The target is an HxlR family transcriptional regulator from Dyadobacter: MPEADDLKYLRDTLHVMSGKWKLPIMLALSQGNLRFNQIKKYIPGITSRTLTRELRELEMNKIIIRKPHPEGFVGMEYEVTDYCRSFDPVISSMIEWGKRHRQAI

The starting design is a 78-residue minibinder: SEEEEDRRGVLSENKSILKRLKSIKKEISGADEETKKKLKKRAFSLIVDANHMTSETKDADLKSLYQEIKSAYNSIAN

The predicted pose of the binder on its target:
């Protein structure tokens, strides 16, 4: 594989995970916070408007899906896709790098 | 304040949601079954967004607007 393909794949990943909220949202989901208010509580400082927009973008990219709720919207959950779960090792590596970074500064 | 700016943003987005639901209602009456299915799916996504943005609010204007949105959605879903 040419080295130019590596750059393309990295840029594709960054495009999907852009901004300061998508990776924290994915971490929240990986920790079992599947309802909107649970996700919001896990991420200090995020607003309902911002979280709604970020979740829609993740859904549009098929990283998460909304589970229909028979009794309306109370208890609505986001289902984590295999793609989202496959990103867990990447998030773990970023966390480990962040810990070492904090020690160096 | 950030809370006031967020409230104004939620109000604006929910007004947009209401307009979109009313537009979907008009469009769906003449649509084929495939298009109706797509439009109903879009309407559901809109009501979910509105619900999430307003579910814990105590703001009377937002609560009132959400009831209008819910009514518009119900007219599509039936």
């Amino acid at each position: 594989m040419p080295e130019a393909d590596d750059l393309k794949y990295l840029r594709d990943t960054l495009h999907v995970m852009s901004g300061k909220w998508k990776l924290p949202i994915m971490l929240a989901l990986s920790q079992g916070n599947l309802r909107f208010n649970q996700i919001k509580k896990y991420i200090p400082g995020i607003t309902s408007r911002t979280l709604t927009r970020e979740l829609r973008e993740l859904e549009m990219n098929k990283i998460i899906i909304r589970k229909p709720h028979p009794e309306g919207f109370v208890g609505m959950e986001y289902e984590v896709t295999d793609y989202c779960r496959s990103f867990d090792p990447v998030i773990s590596s970023m966390i480990e790098w962040g810990k070492r970074h904090r020690q160096a500064i | 304040s950030e809370e006031e700016e967020d409230r104004r943003g939620v109000l604006s987005e929910n007004k947009s949601i209401l307009k979109r639901l009313k537009s979907i209602k008009k469009e769906i009456s003449g649509a084929d079954e495939e298009t109706k299915k797509k439009l109903k799916k879009r309407a559901f996504s809109l009501i979910v967004d509105a619900n999430h943005m307003t579910s814990e609010t105590k703001d009377a204007d937002l609560k009132s607007l959400y009831q209008e949105i819910k009514s518009a959605y119900n007219s599509i879903a039936n």

The target site combines a positively charged group, Arg49, Arg53, Arg56 and Arg66, with the largely nonpolar Phe36, Phe73, Met76 and Tyr78, and with polar residues such as Thr47 and Thr52. Every structure and binding effect here is a computed prediction, presumably reasonable but not measured.

## Positions 6 and 48

Binder Asp6 hydrogen-bonds to target Thr47, and binder Val48 rests against target Phe73 and Met76. What happens on changing aspartate 6 to glutamine and valine 48 to glutamate?

Predicted affinity decreases sharply, and no reliable complex emerges. A charge against the nonpolar patch is a plausible cause, though neither mutation is tested alone.

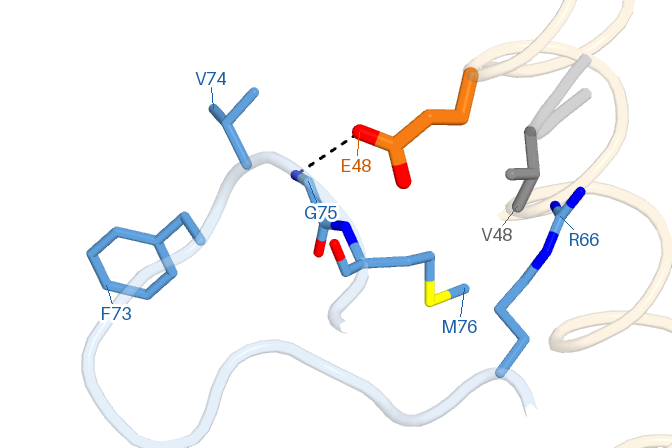
Valine 48 to glutamate near target Phe73 and Met76, with the old side chain gray, the new orange and target residues blue. Each close-up shows one of several predicted models, with close polar atoms joined by dashes; the description keeps to bonds found in a majority of the models.

## Position 56

Glu56, in a binder loop, grazes target Asn37. How does glutamate 56 to phenylalanine fare?

The candidate is expected to be a weaker binder, and its placement is uncertain. The ring may be poorly suited to these polar surroundings.

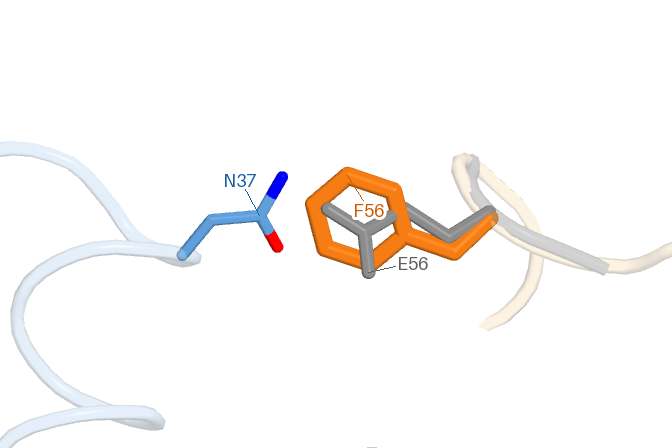
Glutamate 56 to phenylalanine near target Asn37, overlaid on the parent's pose.

## Position 46

On the binder's second helix, Leu46 only just reaches target Arg56. What follows from leucine 46 to serine?

Predicted affinity hardly moves, and the parent stays. Serine makes no lasting contact and binder Asp6 loses its packing against target Thr47, so neither contact seems vital.

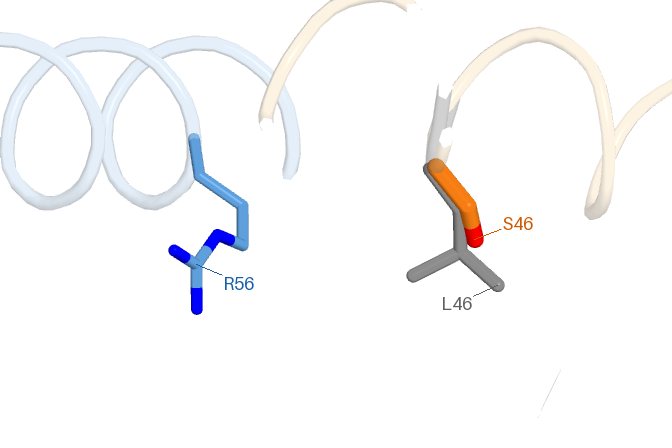
Leucine 46 to serine near target Arg56.

## Positions 10, 44 and 49

The binder's Val10 brushes target Arg49, its Phe44 meets target Phe73 and Met76, and its Asp49 touches target Thr52 while salt-bridging Arg56 and Arg66. What about valine 10 to proline, phenylalanine 44 to tyrosine and aspartate 49 to valine?

Together they are predicted to weaken binding greatly, leaving no dependable pose. Proline may disrupt the first helix, but the other mutations could contribute.

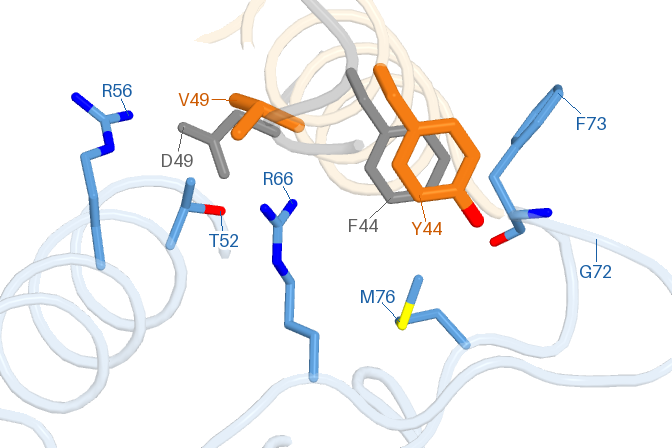
Phenylalanine 44 to tyrosine and aspartate 49 to valine near target Arg56, Arg66 and Phe73.

## Position 13

Glu13, on the binder's first helix, forms a salt bridge with target Arg49. What does glutamate 13 to arginine do?

A far weaker binder is expected, with no convincing placement. Reversing the charge probably turns attraction into repulsion.

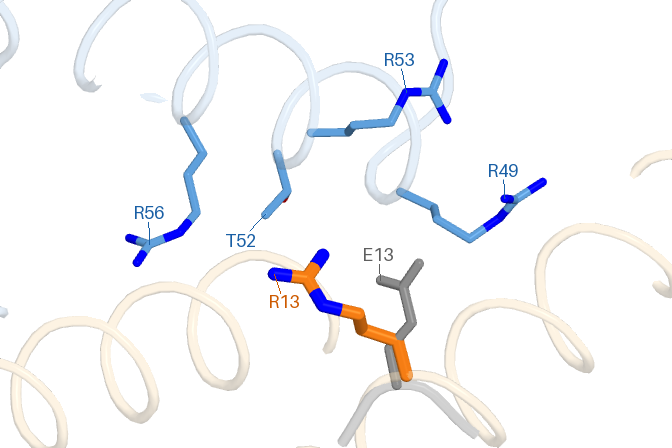
Glutamate 13 to arginine near target Arg49, Arg53 and Arg56.

## Positions 49 and 52

Binder Asp49 touches target Thr52 and pairs with Arg56 and Arg66, while binder His52 lies against target Phe36 and Tyr78. What comes of aspartate 49 to methionine with histidine 52 to glutamine?

The pair is predicted to strengthen binding, and this candidate becomes the parent. Binder Met49 keeps target Thr52 but gives up both salt bridges, and binder Phe44 leaves target Met76. Binder Gln52 contacts target Phe36 and Thr52 and hydrogen-bonds to Tyr78. That bond may offset the losses, although the two mutations cannot be separated.

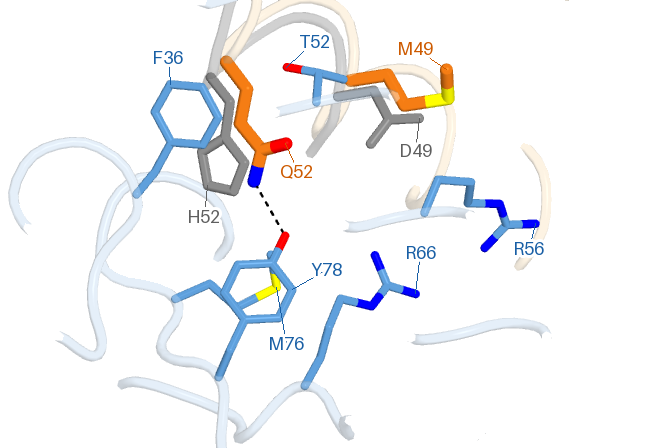
Histidine 52 to glutamine and aspartate 49 to methionine near target Phe36, Thr52 and Tyr78.

## Positions 13, 51 and 67

The binder's Glu13 now bridges target Arg49 and Arg53, its Asn51 touches target Phe73, and its third-helix Gln67 has no stable partner. What if we change glutamate 13 to isoleucine, asparagine 51 to glutamine and glutamine 67 to asparagine?

Predicted affinity decreases steeply, and the pose becomes unreliable. Removing the acid that holds two arginines is the likeliest cause.

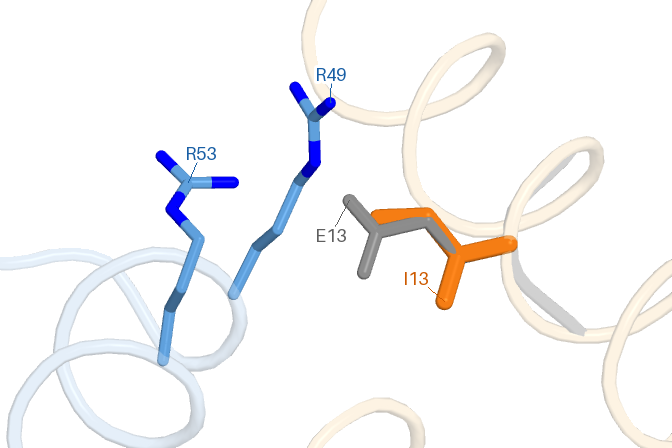
Glutamate 13 to isoleucine near target Arg49 and Arg53, overlaid on the parent's pose.

## Position 52

Binder Gln52 sits against target Phe36 and Thr52, hydrogen-bonded to Tyr78. How does glutamine 52 to lysine compare?

It is predicted to weaken binding severely, with no trustworthy complex. Lysine probably brings an unpaired charge into a partly aromatic spot suited to a neutral amide.

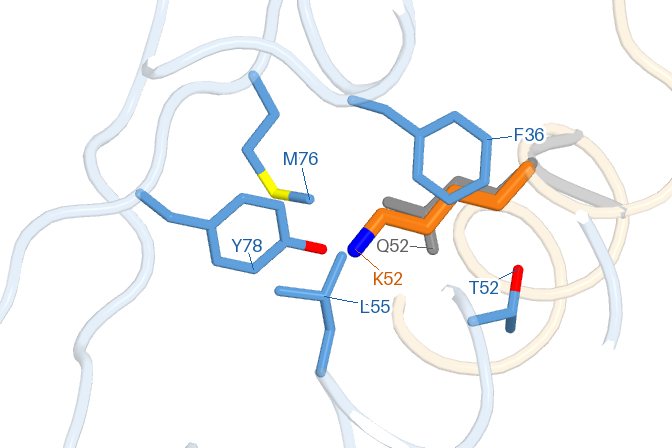
Glutamine 52 to lysine near target Phe36 and Tyr78, overlaid on the parent's pose.

## Positions 6, 44 and 56

Binder Asp6 and Phe44 contact target Thr47 and Phe73 respectively, and binder Glu56 skims target Asn37. What results from aspartate 6 to lysine, phenylalanine 44 to tryptophan and glutamate 56 to arginine?

This candidate is expected to be a much weaker binder and cannot be placed with confidence. Added positive charge facing a basic site may be responsible, as may the bulkier ring.

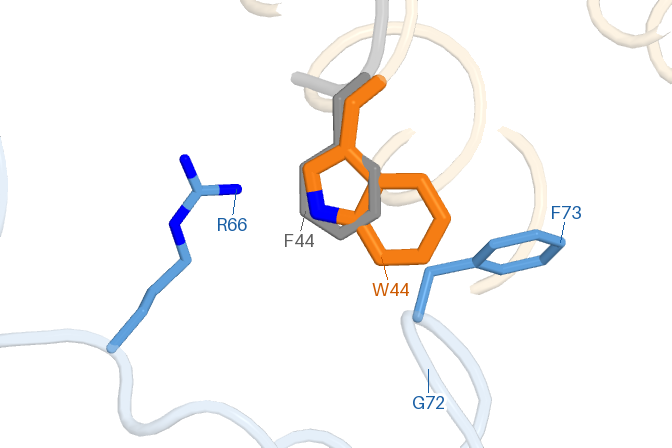
Phenylalanine 44 to tryptophan near target Arg66 and Phe73, overlaid on the parent's pose.

## Position 52 again

Binder Gln52 still spans target Phe36, Thr52 and Tyr78. What about glutamine 52 to asparagine, one carbon shorter?

Predicted affinity decreases. Asparagine keeps target Phe36 and the Tyr78 hydrogen bond but loses Thr52. Reach appears to matter, even though the binder gains contacts elsewhere with target Asn37, Phe73 and Met76.

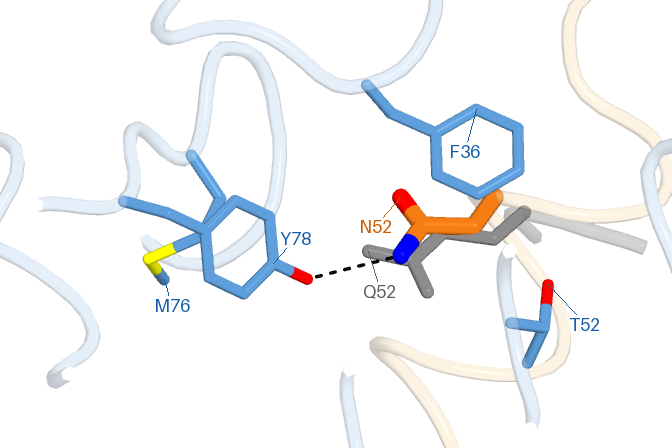
Glutamine 52 to asparagine near target Phe36, Thr52 and Tyr78.

## Positions 6 and 47

Binder Asp6 touches target Thr47, and binder Ile47 leans on target Phe73. How do aspartate 6 to glutamate and isoleucine 47 to alanine fare?

They are predicted to weaken binding. Binder Glu6 hydrogen-bonds to target Thr47 and the Arg49 backbone. Target Phe73 still meets binder Ala47 but loses binder Phe44 and Asn51, as packing shifts toward target Val74 and Met76. A looser hold on that ring may outweigh the new bonds.

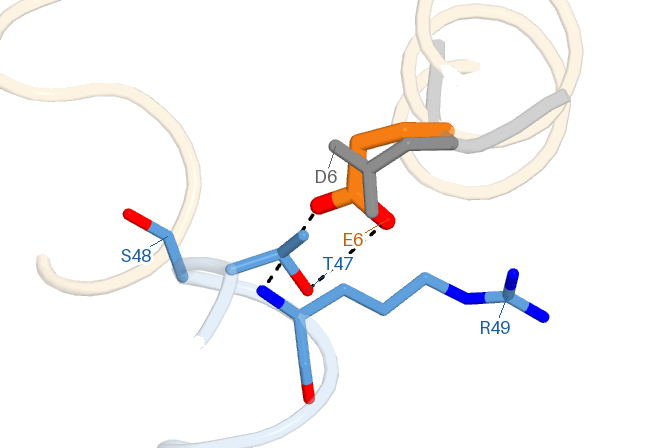
Aspartate 6 to glutamate near target Thr47 and Arg49.

## Position 10

In this parent, binder Val10 lies against target Arg49. What does valine 10 to threonine bring?

Predicted affinity increases, and the mutation is carried forward. Threonine only grazes the arginine, while binder Phe44 gains target Gly72. These contacts do not readily explain the gain.

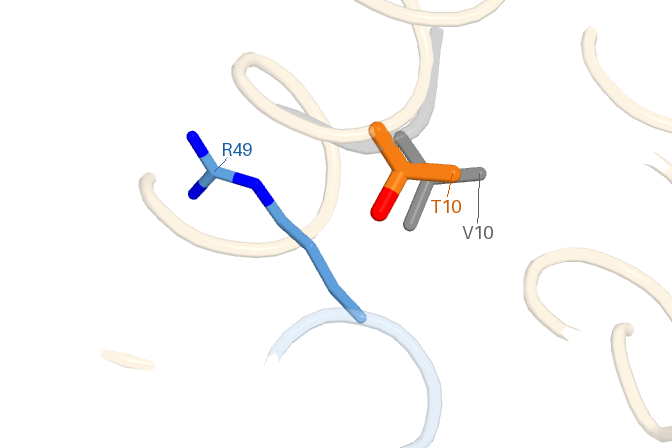
Valine 10 to threonine near target Arg49.

## Positions 13, 14 and 48

The binder's Glu13 bridges target Arg49 and Arg53, its Asn14 has no persistent contact, and its Val48 touches target Phe73. What follows from glutamate 13 to aspartate, asparagine 14 to leucine and valine 48 to leucine?

A stronger binder is expected, and it becomes the parent. Binder Asp13 keeps both bridges, and binder Leu48 reaches target Arg66, Phe73 and Met76. Binder Gly9 adds a backbone hydrogen bond to target Arg49, and binder Met49 meets target Arg56. Fuller packing at position 48 plausibly helps, but no mutation is isolated.

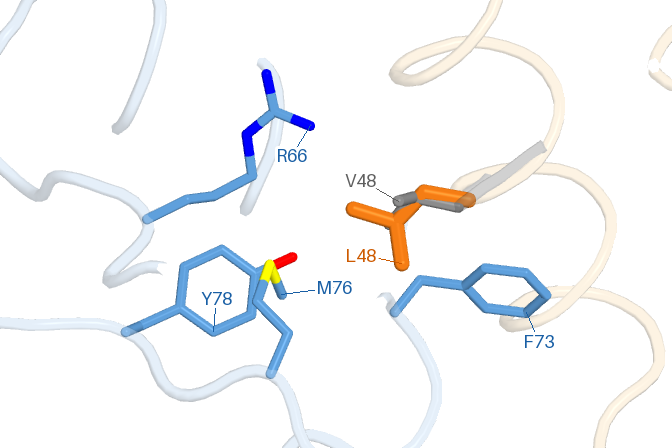
Valine 48 to leucine near target Arg66, Phe73 and Met76.

## Position 48

With binder Leu48 against target Arg66, Phe73 and Met76, what does leucine 48 to isoleucine do?

Predicted affinity is essentially unchanged, so leucine stays. All three contacts persist, suggesting that nonpolar bulk matters more than branching.

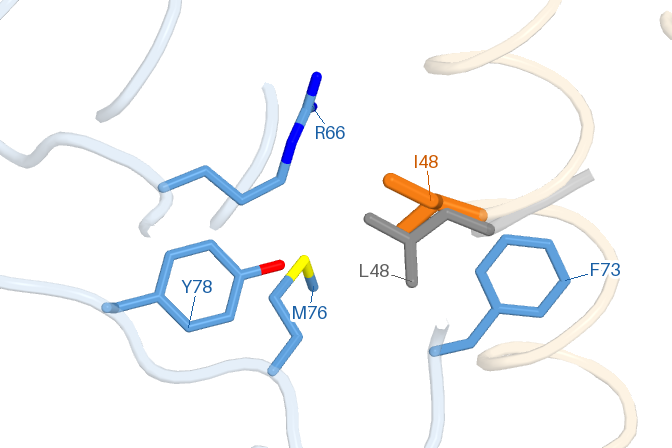
Leucine 48 to isoleucine near target Arg66, Phe73 and Met76.

## Positions 9 and 53

Binder Gly9 bonds to target Arg49 through its backbone, and binder Met53 covers target Arg49 and Thr52. What about glycine 9 to glutamine with methionine 53 to tyrosine?

Binding is predicted to be similar, and the parent is kept. Glutamine also hydrogen-bonds to the arginine, and tyrosine retains methionine's partners. Binder Ser55 gains target Phe36, while binder Glu56 loses a salt bridge to target Lys40, perhaps an even trade.

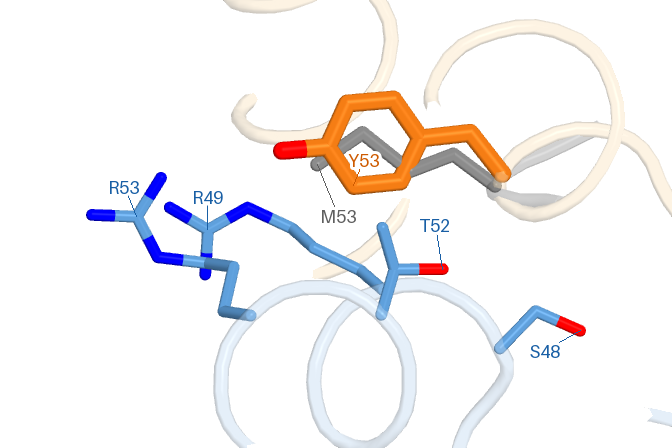
Methionine 53 to tyrosine near target Arg49 and Thr52.

## Position 55

Ser55, in the binder loop, lightly touches target Phe36, Asn37 and Ser48. How does serine 55 to isoleucine compare?

Expected affinity holds level, and serine remains. Isoleucine merely brushes target Phe36 and Asn37, probably burying little extra surface.

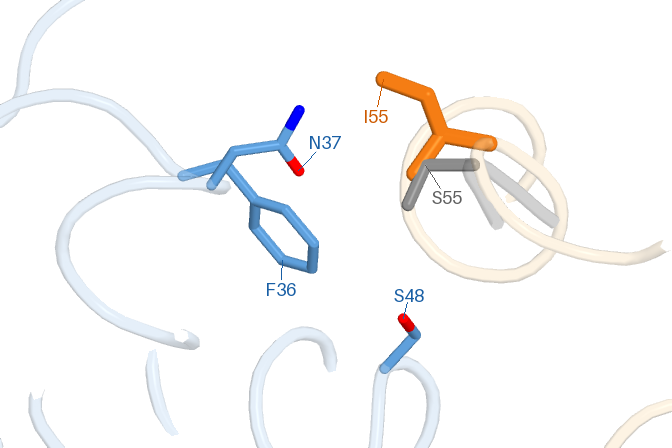
Serine 55 to isoleucine near target Phe36, Asn37 and Ser48.

## Position 51

Binder Asn51 rests on target Phe73. What comes of asparagine 51 to methionine?

Little change in binding is predicted, so the parent stands. Methionine meets the same ring, which seems to accept either neighbor.

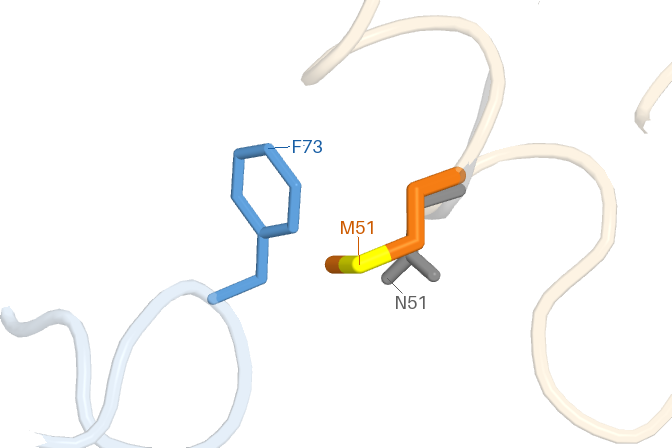
Asparagine 51 to methionine near target Phe73.

## Position 13 again

Binder Asp13 pairs with target Arg49 and Arg53. What happens with aspartate 13 to tryptophan?

Predicted affinity decreases greatly, and no credible pose remains. A bulky neutral ring cannot form those salt bridges, which likely explains the loss.

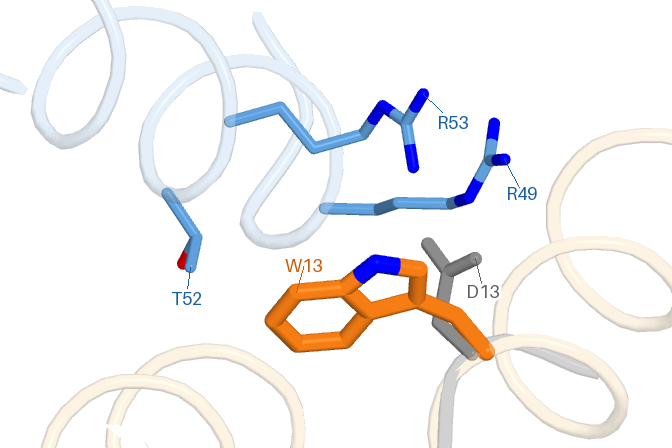
Aspartate 13 to tryptophan near target Arg49 and Arg53, overlaid on the parent's pose.

## What the predictions favor

The best design carries Thr10, Asp13, Leu14, Leu48, Met49 and Gln52, and is expected to be a far stronger binder than the start: SEEEEDRRGTLSDLKSILKRLKSIKKEISGADEETKKKLKKRAFSLILMANQMTSETKDADLKSLYQEIKSAYNSIAN

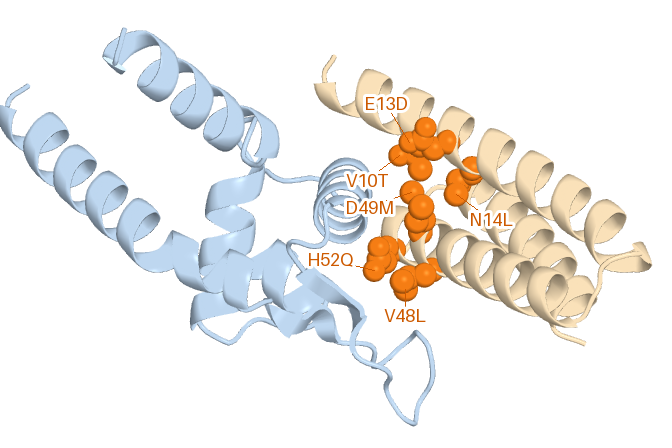
The final complex, with the target pale blue, the binder pale orange and side chains that differ from the start as orange spheres.

The predictions favor an acid at binder position 13, facing target Arg49 and Arg53, and threonine over valine at binder position 10. On the second helix, they favor leucine or isoleucine at 48 against target Phe73 and Met76, with binder Phe44 and Ile47 retained nearby. At binder position 52 they prefer glutamine, which reaches target Phe36, Thr52 and Tyr78, accompanied by binder Met49. Binder positions 46, 51, 53 and 55 appear more tolerant. They argue against losing the acid at 13 or shortening the amide at 52, against adding positive charge toward this arginine-rich site and, less certainly, against a charge at 48 or proline in the first helix.